The target is a bacterial type II toxin-antitoxin system toxin of the RelE/ParE family.

Target sequence: MNHHILFTPQALEDLAQLDTPVAKRIIEKIQWLAEHLDQIQPETLTGAFANLYKLRVGHWRILYTIDAAQSQLTIHVIAHRRNVYKT

Starting nanobody, numbered sequentially along the chain: QVQLQESGGGLVQAGGSLRLSCAASAALSSLHYVGWYRQAPGKERAAAAAASPDFPASAADSVKGRFTISRDNAKNTVYLQMNSLKPEDTAVYYCAALSLDPRRRRYWGQGTQVTVSS

Structure prediction before any mutation:
């Protein structure tokens, strides 16, 4: 099933700060995720953030939530791997 | 480099419809992602609908089936058709765009007020 994608205001700002080739690669991987989500096991964050999922694109991490009832992905944060919260 | 101007807001009774417009000062083909966002009193700005060449057009759960986003490249304008409006749709509506131009990439409009009465 193909999921619909929304970016939070924060995620939109995060994308805007990336170099264009990096932003394009991340967008392409998010599109891939939306098309294949029902065929994979999304990676959750550990600890207090277990309701968020993580997508890895090179040195970047994309934090998102899934609303399966509405077939929707919401992209919350795009950050360098060193800045992603660990618990 | 890009200016966005919203229009079409106003006062409407519940169950009614409005069509918001977002006019862009540059060609829409240069804008990779266009979204409508809204901010209700006392709440954070949240996505309402979005369109991109790379993704199917989408709407947030709270407005899915009621709001439809569309683009008119000839007029450099993005529309939000809002149907079956509810009082909880009362908010300032902003359009935002992402350009993949290497110079500067994110643009926000100034907002247009939508008020839905009971």
């Amino acid at each position: 099933m193909n999921h619909h994608i929304l970016f939070t205001p924060q995620a939109l700002e995060d994308l805007a700060q990336l170099d264009t080739p990096v932003a394009k690669r991340i967008i392409e991987k998010i599109q891939w995720l939306a098309e294949h989500l029902d065929q994979i096991q999304p990676e959750t964050l550990t600890g207090a953030f277990a309701n968020l999922y993580k997508l890895r694109v090179g040195h970047w991490r994309i934090l998102y939530t899934i609303d399966a009832a509405q077939s929707q992905l919401t992209i919350h944060v795009i950050a360098h791997r060193r800045n992603v919260y660990k618990t | 480099q890009v200016q966005l101007q919203e229009s079409g807001g106003g006062l409407v009774q519940a169950g009614g419809s409005l069509r918001l417009s977002c006019a862009a000062s540059a060609a829409l083909s240069s804008l990779h992602y266009v979204g409508w966002y809204r901010q209700a009193p006392g709440k954070e700005r949240a996505a309402a609908a979005a369109a991109s060449p790379d993704f199917p057009a989408s709407a947030a759960d709270s407005v899915k089936g009621r709001f439809t986003i569309s683009r008119d490249n000839a007029k450099n304008t993005v529309y939000l058709q809002m149907n079956s409006l509810k009082p909880e749709d009362t908010a300032v509506y902003y359009c935002a765009a992402l350009s993949l131009d290497p110079r500067r990439r994110r643009y926000w409009g100034q907002g247009t007020q939508v008020t839905v009465s009971s």

All structures and outcomes here are computed rather than measured, with the effect of each substitution inferred from how a prediction rates the interface.

## Candidate 1: two glycines

What does D54G/P102G do to the starting nanobody, our first reference? In CDR2, D54 hydrogen-bonds through its backbone to target Q31, while P102 in CDR3 only grazes target T20.

The candidate scores above the start and becomes the reference. G54 keeps the bond, which needs no side chain, and G102 makes no steady contact. Binder L100 gains packing on target A23, so the more flexible loops may settle better.

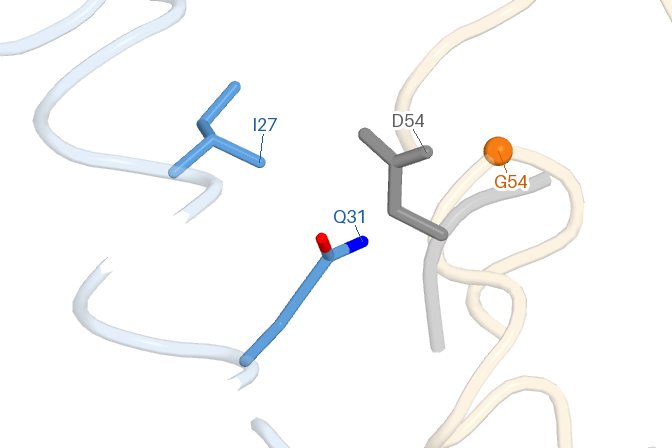
D54G near target I27 and Q31, with the old side chain gray, the new one orange and target residues blue. Here and below, any dashes link polar atoms that lie close in one sampled model; some don't hold up in repeat predictions, and the text doesn't count them.

## Candidate 2: CDR2 and CDR3

How does S58T/D101N/R106L compare? S58 brushes target I5, D101 forms a salt bridge with target K24, and R106 packs on target L12 and pairs with E13.

This is a predicted gain, and all three substitutions are kept. T58 packs on target H4 and L6 and hydrogen-bonds to Q72. N101 hydrogen-bonds to target K24, and L106 lies against the helix at L12, E13 and A16. Added packing may outweigh the two lost salt bridges, though no single substitution can be credited.

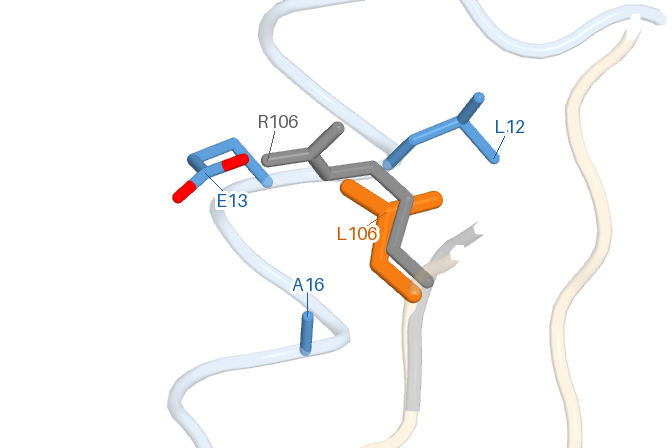
R106L beside target L12, E13 and A16.

## Candidate 3: positions 58 and 100

What follows from T58V/L100Q? T58 packs on target H4 and L6 and bonds to Q72, while L100 rests on target A23, K24 and I27.

The pair is expected to hurt, so the reference stays. V58 preserves the packing but has no hydroxyl for the hydrogen bond, and Q100 makes no steady contact. Either loss could be responsible.

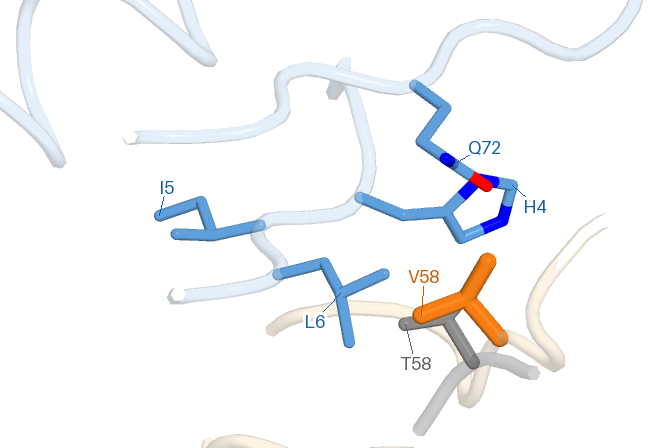
T58V among target H4, I5, L6 and Q72.

## Candidate 4: methionine and tryptophan

Now consider F55M/L106W: what happens when F55, which packs on target I5 and Q31, changes along with L106, which covers target L12, E13 and A16?

The candidate scores far below the reference and is dropped. The prediction cannot place it on the target reliably, so there are no contacts to interpret. Losing an aromatic ring or crowding the helix with tryptophan are both possible causes.

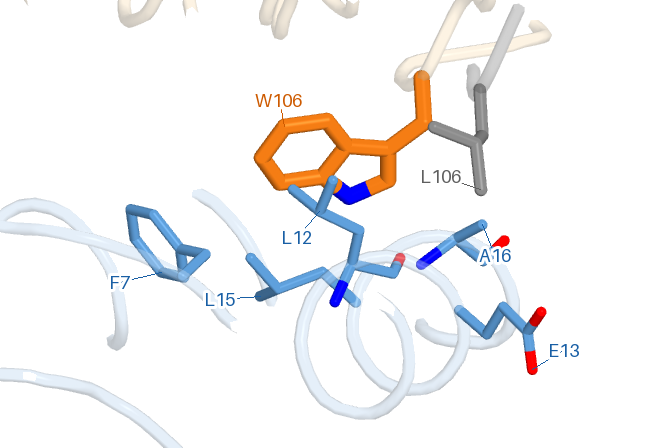
L106W with target F7, L12, E13, L15 and A16.

## Candidate 5: two polar side chains

What about L100T/G102Q, where L100 packs on target A23, K24 and I27 and G102 just reaches target T20?

A predicted loss leaves the reference unchanged. Neither new residue holds a steady contact. Threonine may be too short and polar to replace leucine on this helix, although G102Q could contribute.

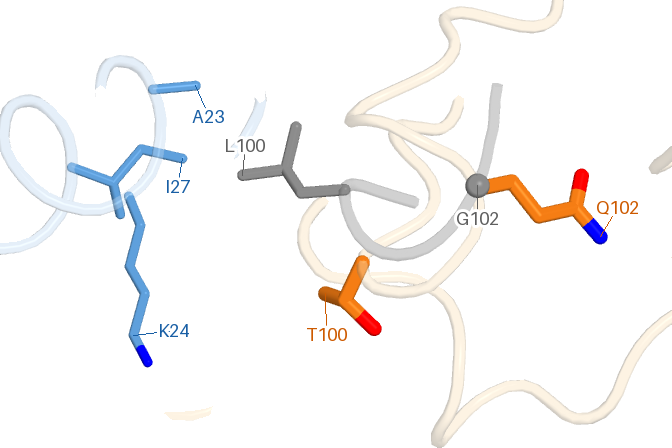
L100T/G102Q near target A23, K24 and I27.

## Candidate 6: asparagine at 100

What does L100N do alone, replacing the leucine that sits on target A23, K24 and I27?

It is predicted to bind worse and is set aside. N100 loses that packing, even as binder H32 picks up target I27. Asparagine is close to leucine in size, so this isolated substitution suggests that the patch favors a nonpolar side chain.

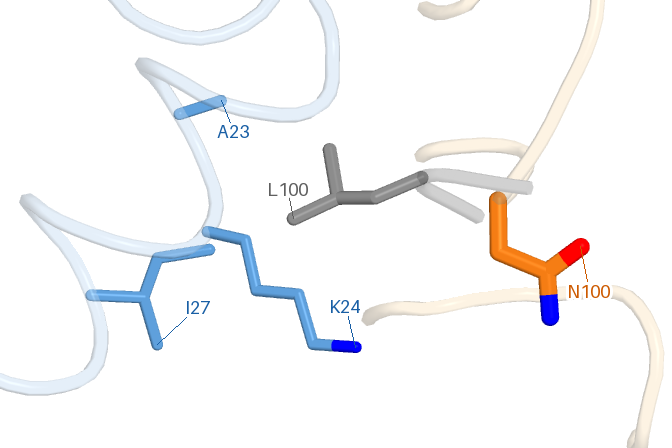
L100N near target A23, K24 and I27.

## Candidate 7: positions 56 and 100

How does P56V/L100H fare? P56 in CDR2 packs on target H4, and L100 again starts out on target A23, K24 and I27.

It scores below the reference, which stands. V56 has no steady contact, and H100 only skims target T20. A polar ring seems a poor stand-in for leucine, but the lost proline contact may matter too.

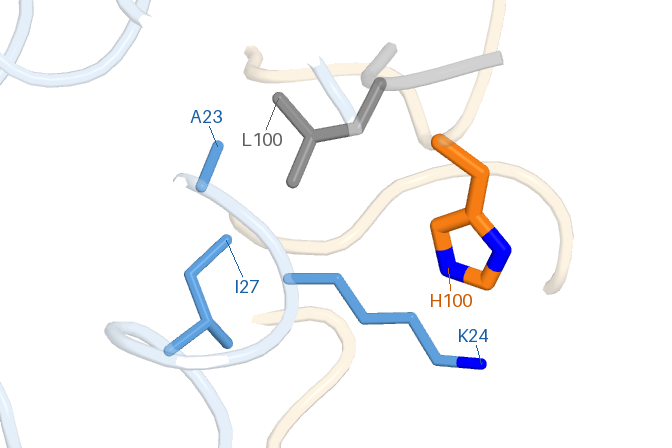
L100H near target A23, K24 and I27.

## Candidate 8: a charge in CDR1

What is the effect of H32D, given that H32 has no steady target contact in the reference?

The substitution is expected to help and is carried forward. D32 lightly touches target K24, whose positive charge plausibly suits a nearby acid. Contacts shift elsewhere too: binder P53 gains a backbone bond to target Q31 and binder L98 packs on target L15, while binder T58 loses its bond to target Q72.

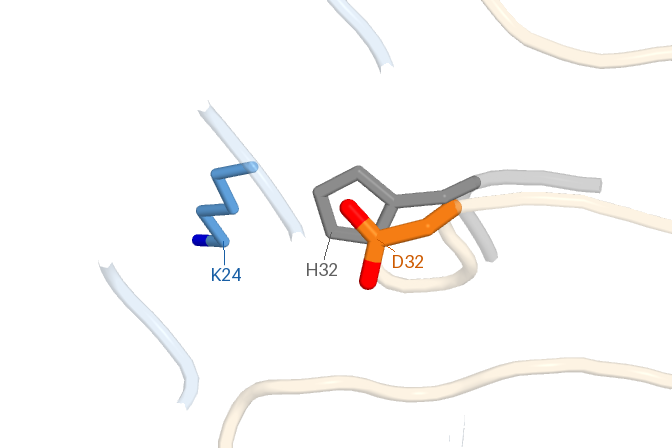
H32D beside target K24.

## Candidate 9: two valines and a proline

What comes of T58V/L98P/L106V? T58 packs on target H4 and L6, L98 in CDR3 on target L15 and A16, and L106 on target L12 and E13.

The result is a predicted loss, and none is kept. Both valines retain the old partners, but P98 moves to target L12, and binder L100 leaves target A23 and K24. Proline may reshape CDR3, though the three effects cannot be separated.

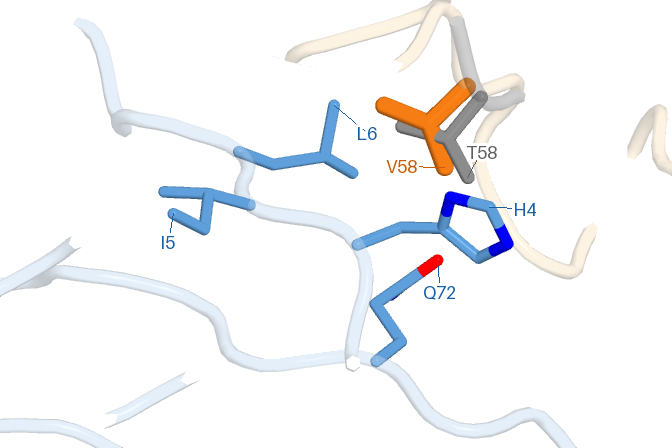
T58V with target H4, I5, L6 and Q72.

## Candidate 10: arginine at 99

Does S99R matter, at a CDR3 position with no steady target contact?

It scores about level with the reference, which is retained. R99 also finds no lasting partner, so its charge probably has little to act on.

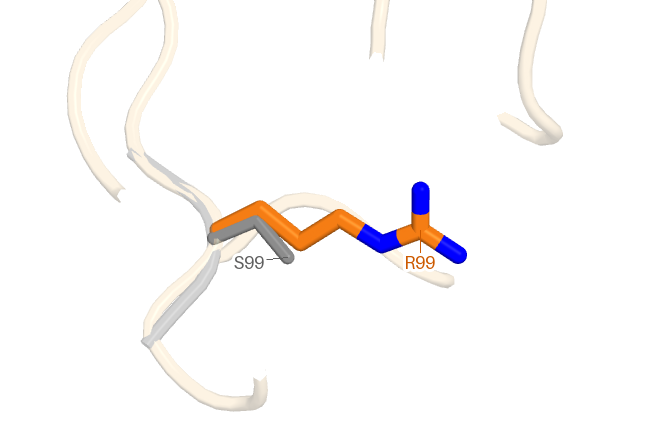
S99R, with no target residue close enough to draw.

## Candidate 11: positions 31 and 105

What does L31F/R105G do? L31 in CDR1 has no steady contact. R105 in CDR3 packs on target A16 and T20 and hydrogen-bonds to T20 and the backbone of L18.

The candidate is predicted to bind better and takes over as the reference. F31 has no steady contact either, and G105 scarcely reaches target A16. New hydrogen bonds link binder G54, T58 and D61 to target Q31, H4 and Q72, respectively. The gain may come from this resettling, since the substituted residues' own contacts do not explain it.

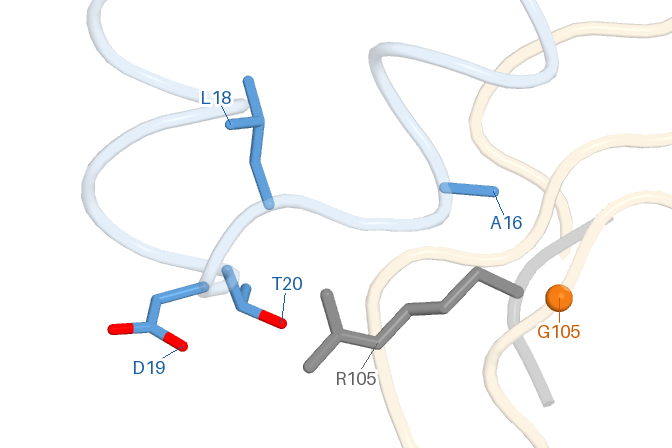
R105G near target A16, L18, D19 and T20.

## Candidate 12: lysine at 53

How does P53K affect CDR2, where P53 only brushes target Q31?

The prediction is essentially unchanged, and P53 stays. K53 bonds to target Q31 through its backbone, while binder D32 loses a salt bridge that it makes with target K24 in the reference. The two effects may offset each other.

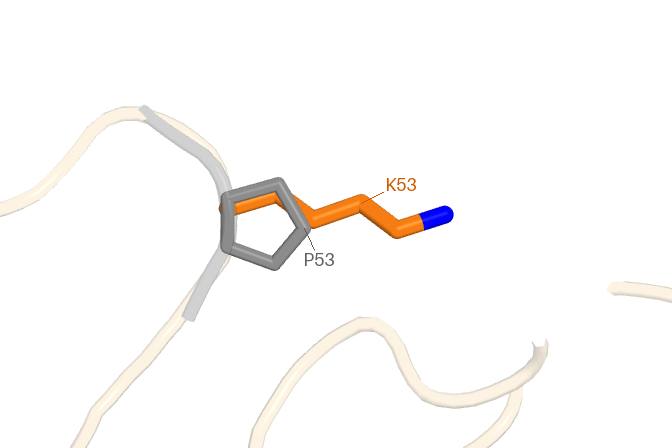
P53K, with no target residue near enough to show.

## Candidate 13: two basic residues

What happens when they are combined as P53K/S99R, with P53 grazing target Q31 and S99 lacking a steady partner?

The outcome is again about even, so neither is adopted. K53 only grazes target Q31, and R99 stays unengaged. Positive charge at these positions seems to offer the interface little.

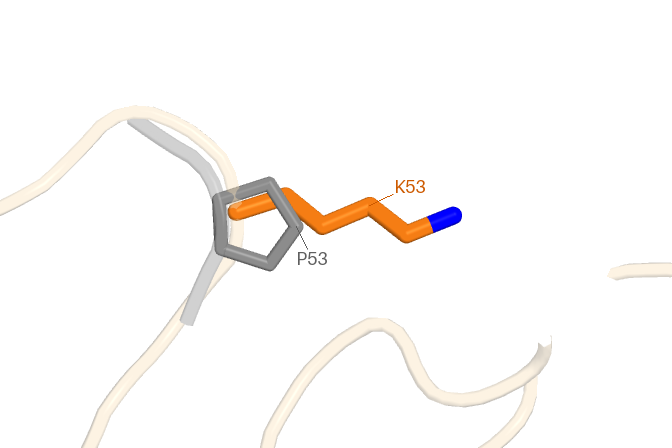
P53K in the paired candidate, with no target residue close enough to draw.

## Candidate 14: CDR1 and CDR2

What does L28I/S52G change, when neither L28 in CDR1 nor S52 in CDR2 touches the target steadily?

It scores above the reference and replaces it. Neither new residue makes steady contact. Binder Y33 gains a hydrogen bond to the backbone of target F7, but binder D32 loses its salt bridge, and binder T58 and D61 each lose a hydrogen bond. The contacts leave the gain unexplained, though an effect on loop shape is possible.

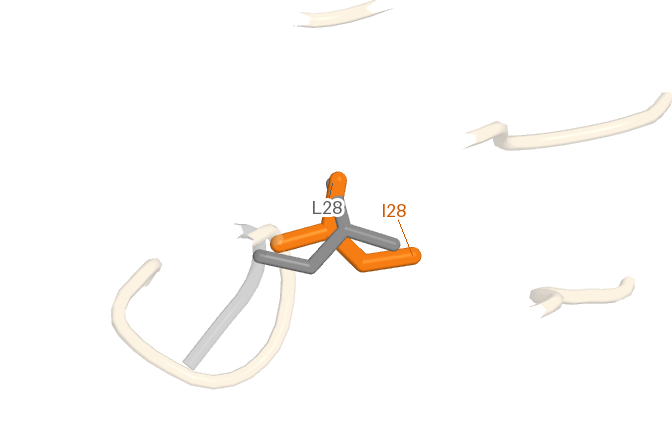
L28I, with no target residue within drawing range.

## Candidate 15: larger residues in CDR2

Where does G54V/F55W lead? G54 bonds through its backbone to target Q31, and F55 packs on target I5, F7, I27 and Q31.

The pair is expected to hurt and is not kept. V54 preserves the backbone bond, but W55 packs only on target F7 and I27. The larger ring may fit this mostly nonpolar patch less well, although valine could also constrain the loop.

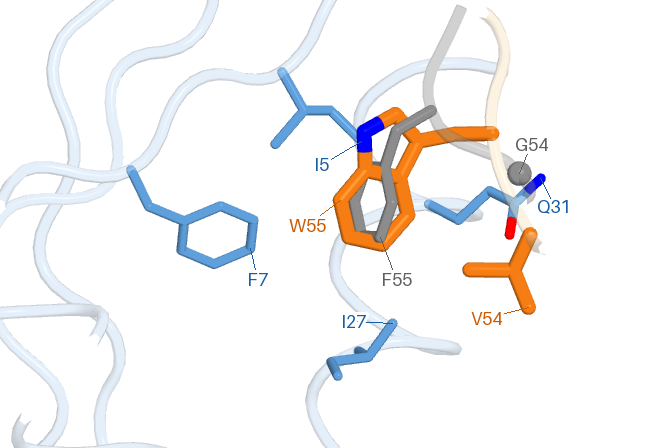
G54V/F55W against target I5, F7, I27 and Q31.

## Candidate 16: positions 101 and 105

What does N101G/G105R bring? N101 lightly touches target T20 and K24, and G105 just reaches target A16.

There is no clear predicted change, so the reference holds. G101 has no steady contact. R105 packs on target A16 and bonds to T20 and the L18 backbone, while binder R104 gives up its own bonds to those last two. The arginines appear to trade one role.

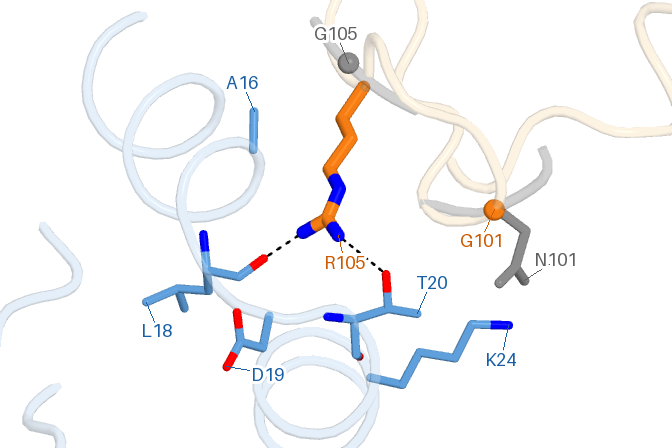
N101G/G105R with target A16, L18, D19, T20 and K24.

## Candidate 17: positions 32 and 105

And what of D32N/G105R, where D32 skims target K24 and G105 skims target A16?

It scores much the same as the reference and is not carried forward. N32 has no steady contact. R105 bonds to target T20 and the backbone of A16 and L18, and binder R104 loses those backbone bonds. One arginine seems enough here, and the acid at 32 appears dispensable in this combination.

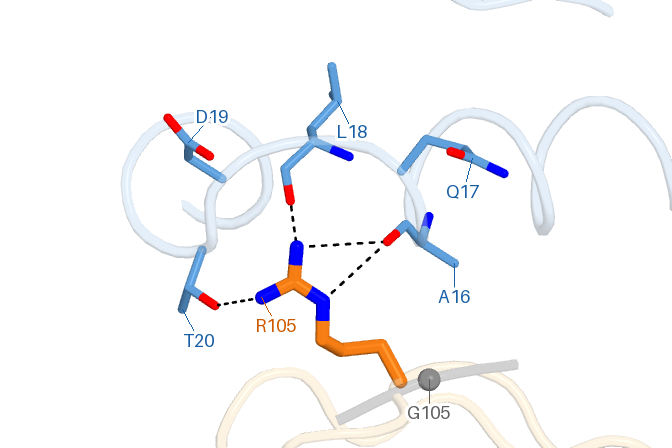
G105R beside target A16, Q17, L18, D19 and T20.

## Candidate 18: positions 55 and 100

How does F55L/L100Q compare? F55 covers target I5, F7, I27 and Q31, while L100 packs on target A23 and K24 and bonds through its backbone to T20.

It is predicted to bind worse, and the reference remains. L55 loses target F7 and I27. Q100 keeps target T20 and A23 and adds a bond to the L15 backbone, but loses K24. The extra bond probably cannot repay the reduced packing.

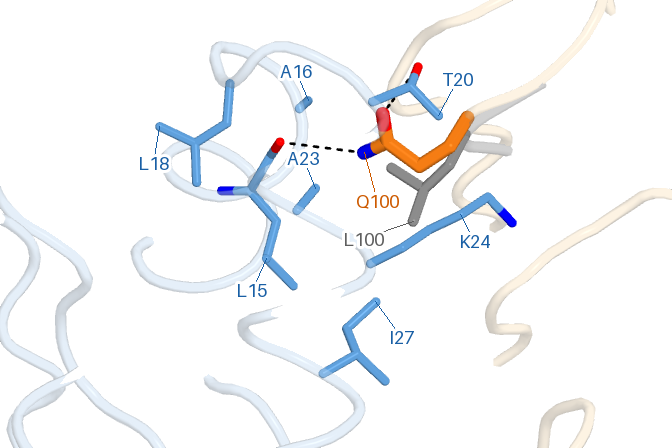
L100Q among target L15, A16, L18, T20, A23, K24 and I27.

## What the target favors

The best design is candidate 14, which scores far above the start and has a confidently predicted interface. It carries L28I/L31F/H32D/S52G/D54G/S58T/D101N/P102G/R105G/R106L.

Final sequence: QVQLQESGGGLVQAGGSLRLSCAASAAISSFDYVGWYRQAPGKERAAAAAAGPGFPATAADSVKGRFTISRDNAKNTVYLQMNSLKPEDTAVYYCAALSLNGRRGLYWGQGTQVTVSS

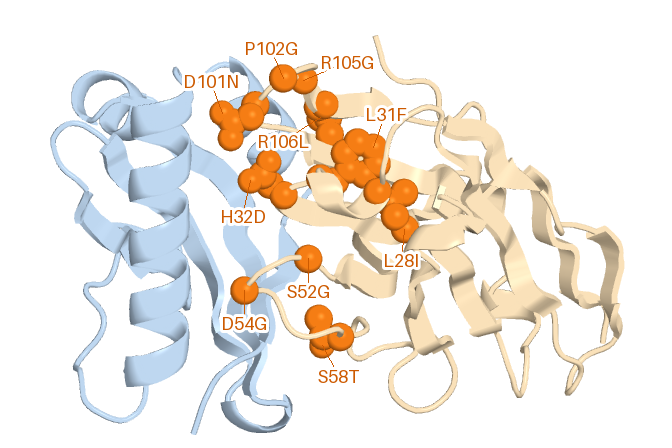
The final complex, with the target pale blue, the binder pale orange and side chains that differ from the start as orange spheres.

The predictions favor well-fitted nonpolar packing: binder F55 on target I5, F7, I27 and Q31, and binder leucines 98, 100 and 106 along the target's helical stretches from L12 to K24. Binder T58 packs on target H4 and L6. Binder Y33 and Y37 bond to the target F7 backbone and pack on L12, while binder R45 and W108 cover target P9, though these four were never varied.

Among polar contacts, the predictions support a backbone bond from binder 54 to target Q31, for which glycine suffices, and one CDR3 arginine reaching target A16, L18 and T20. Extra positive charge at binder 53 or 99 brings no predicted benefit.

The clearest thing to avoid is a polar residue at binder 100. The predictions also disfavor every candidate that replaces F55, puts valine at 58, proline at 98, or tryptophan or valine at 106, although each of those came with other substitutions.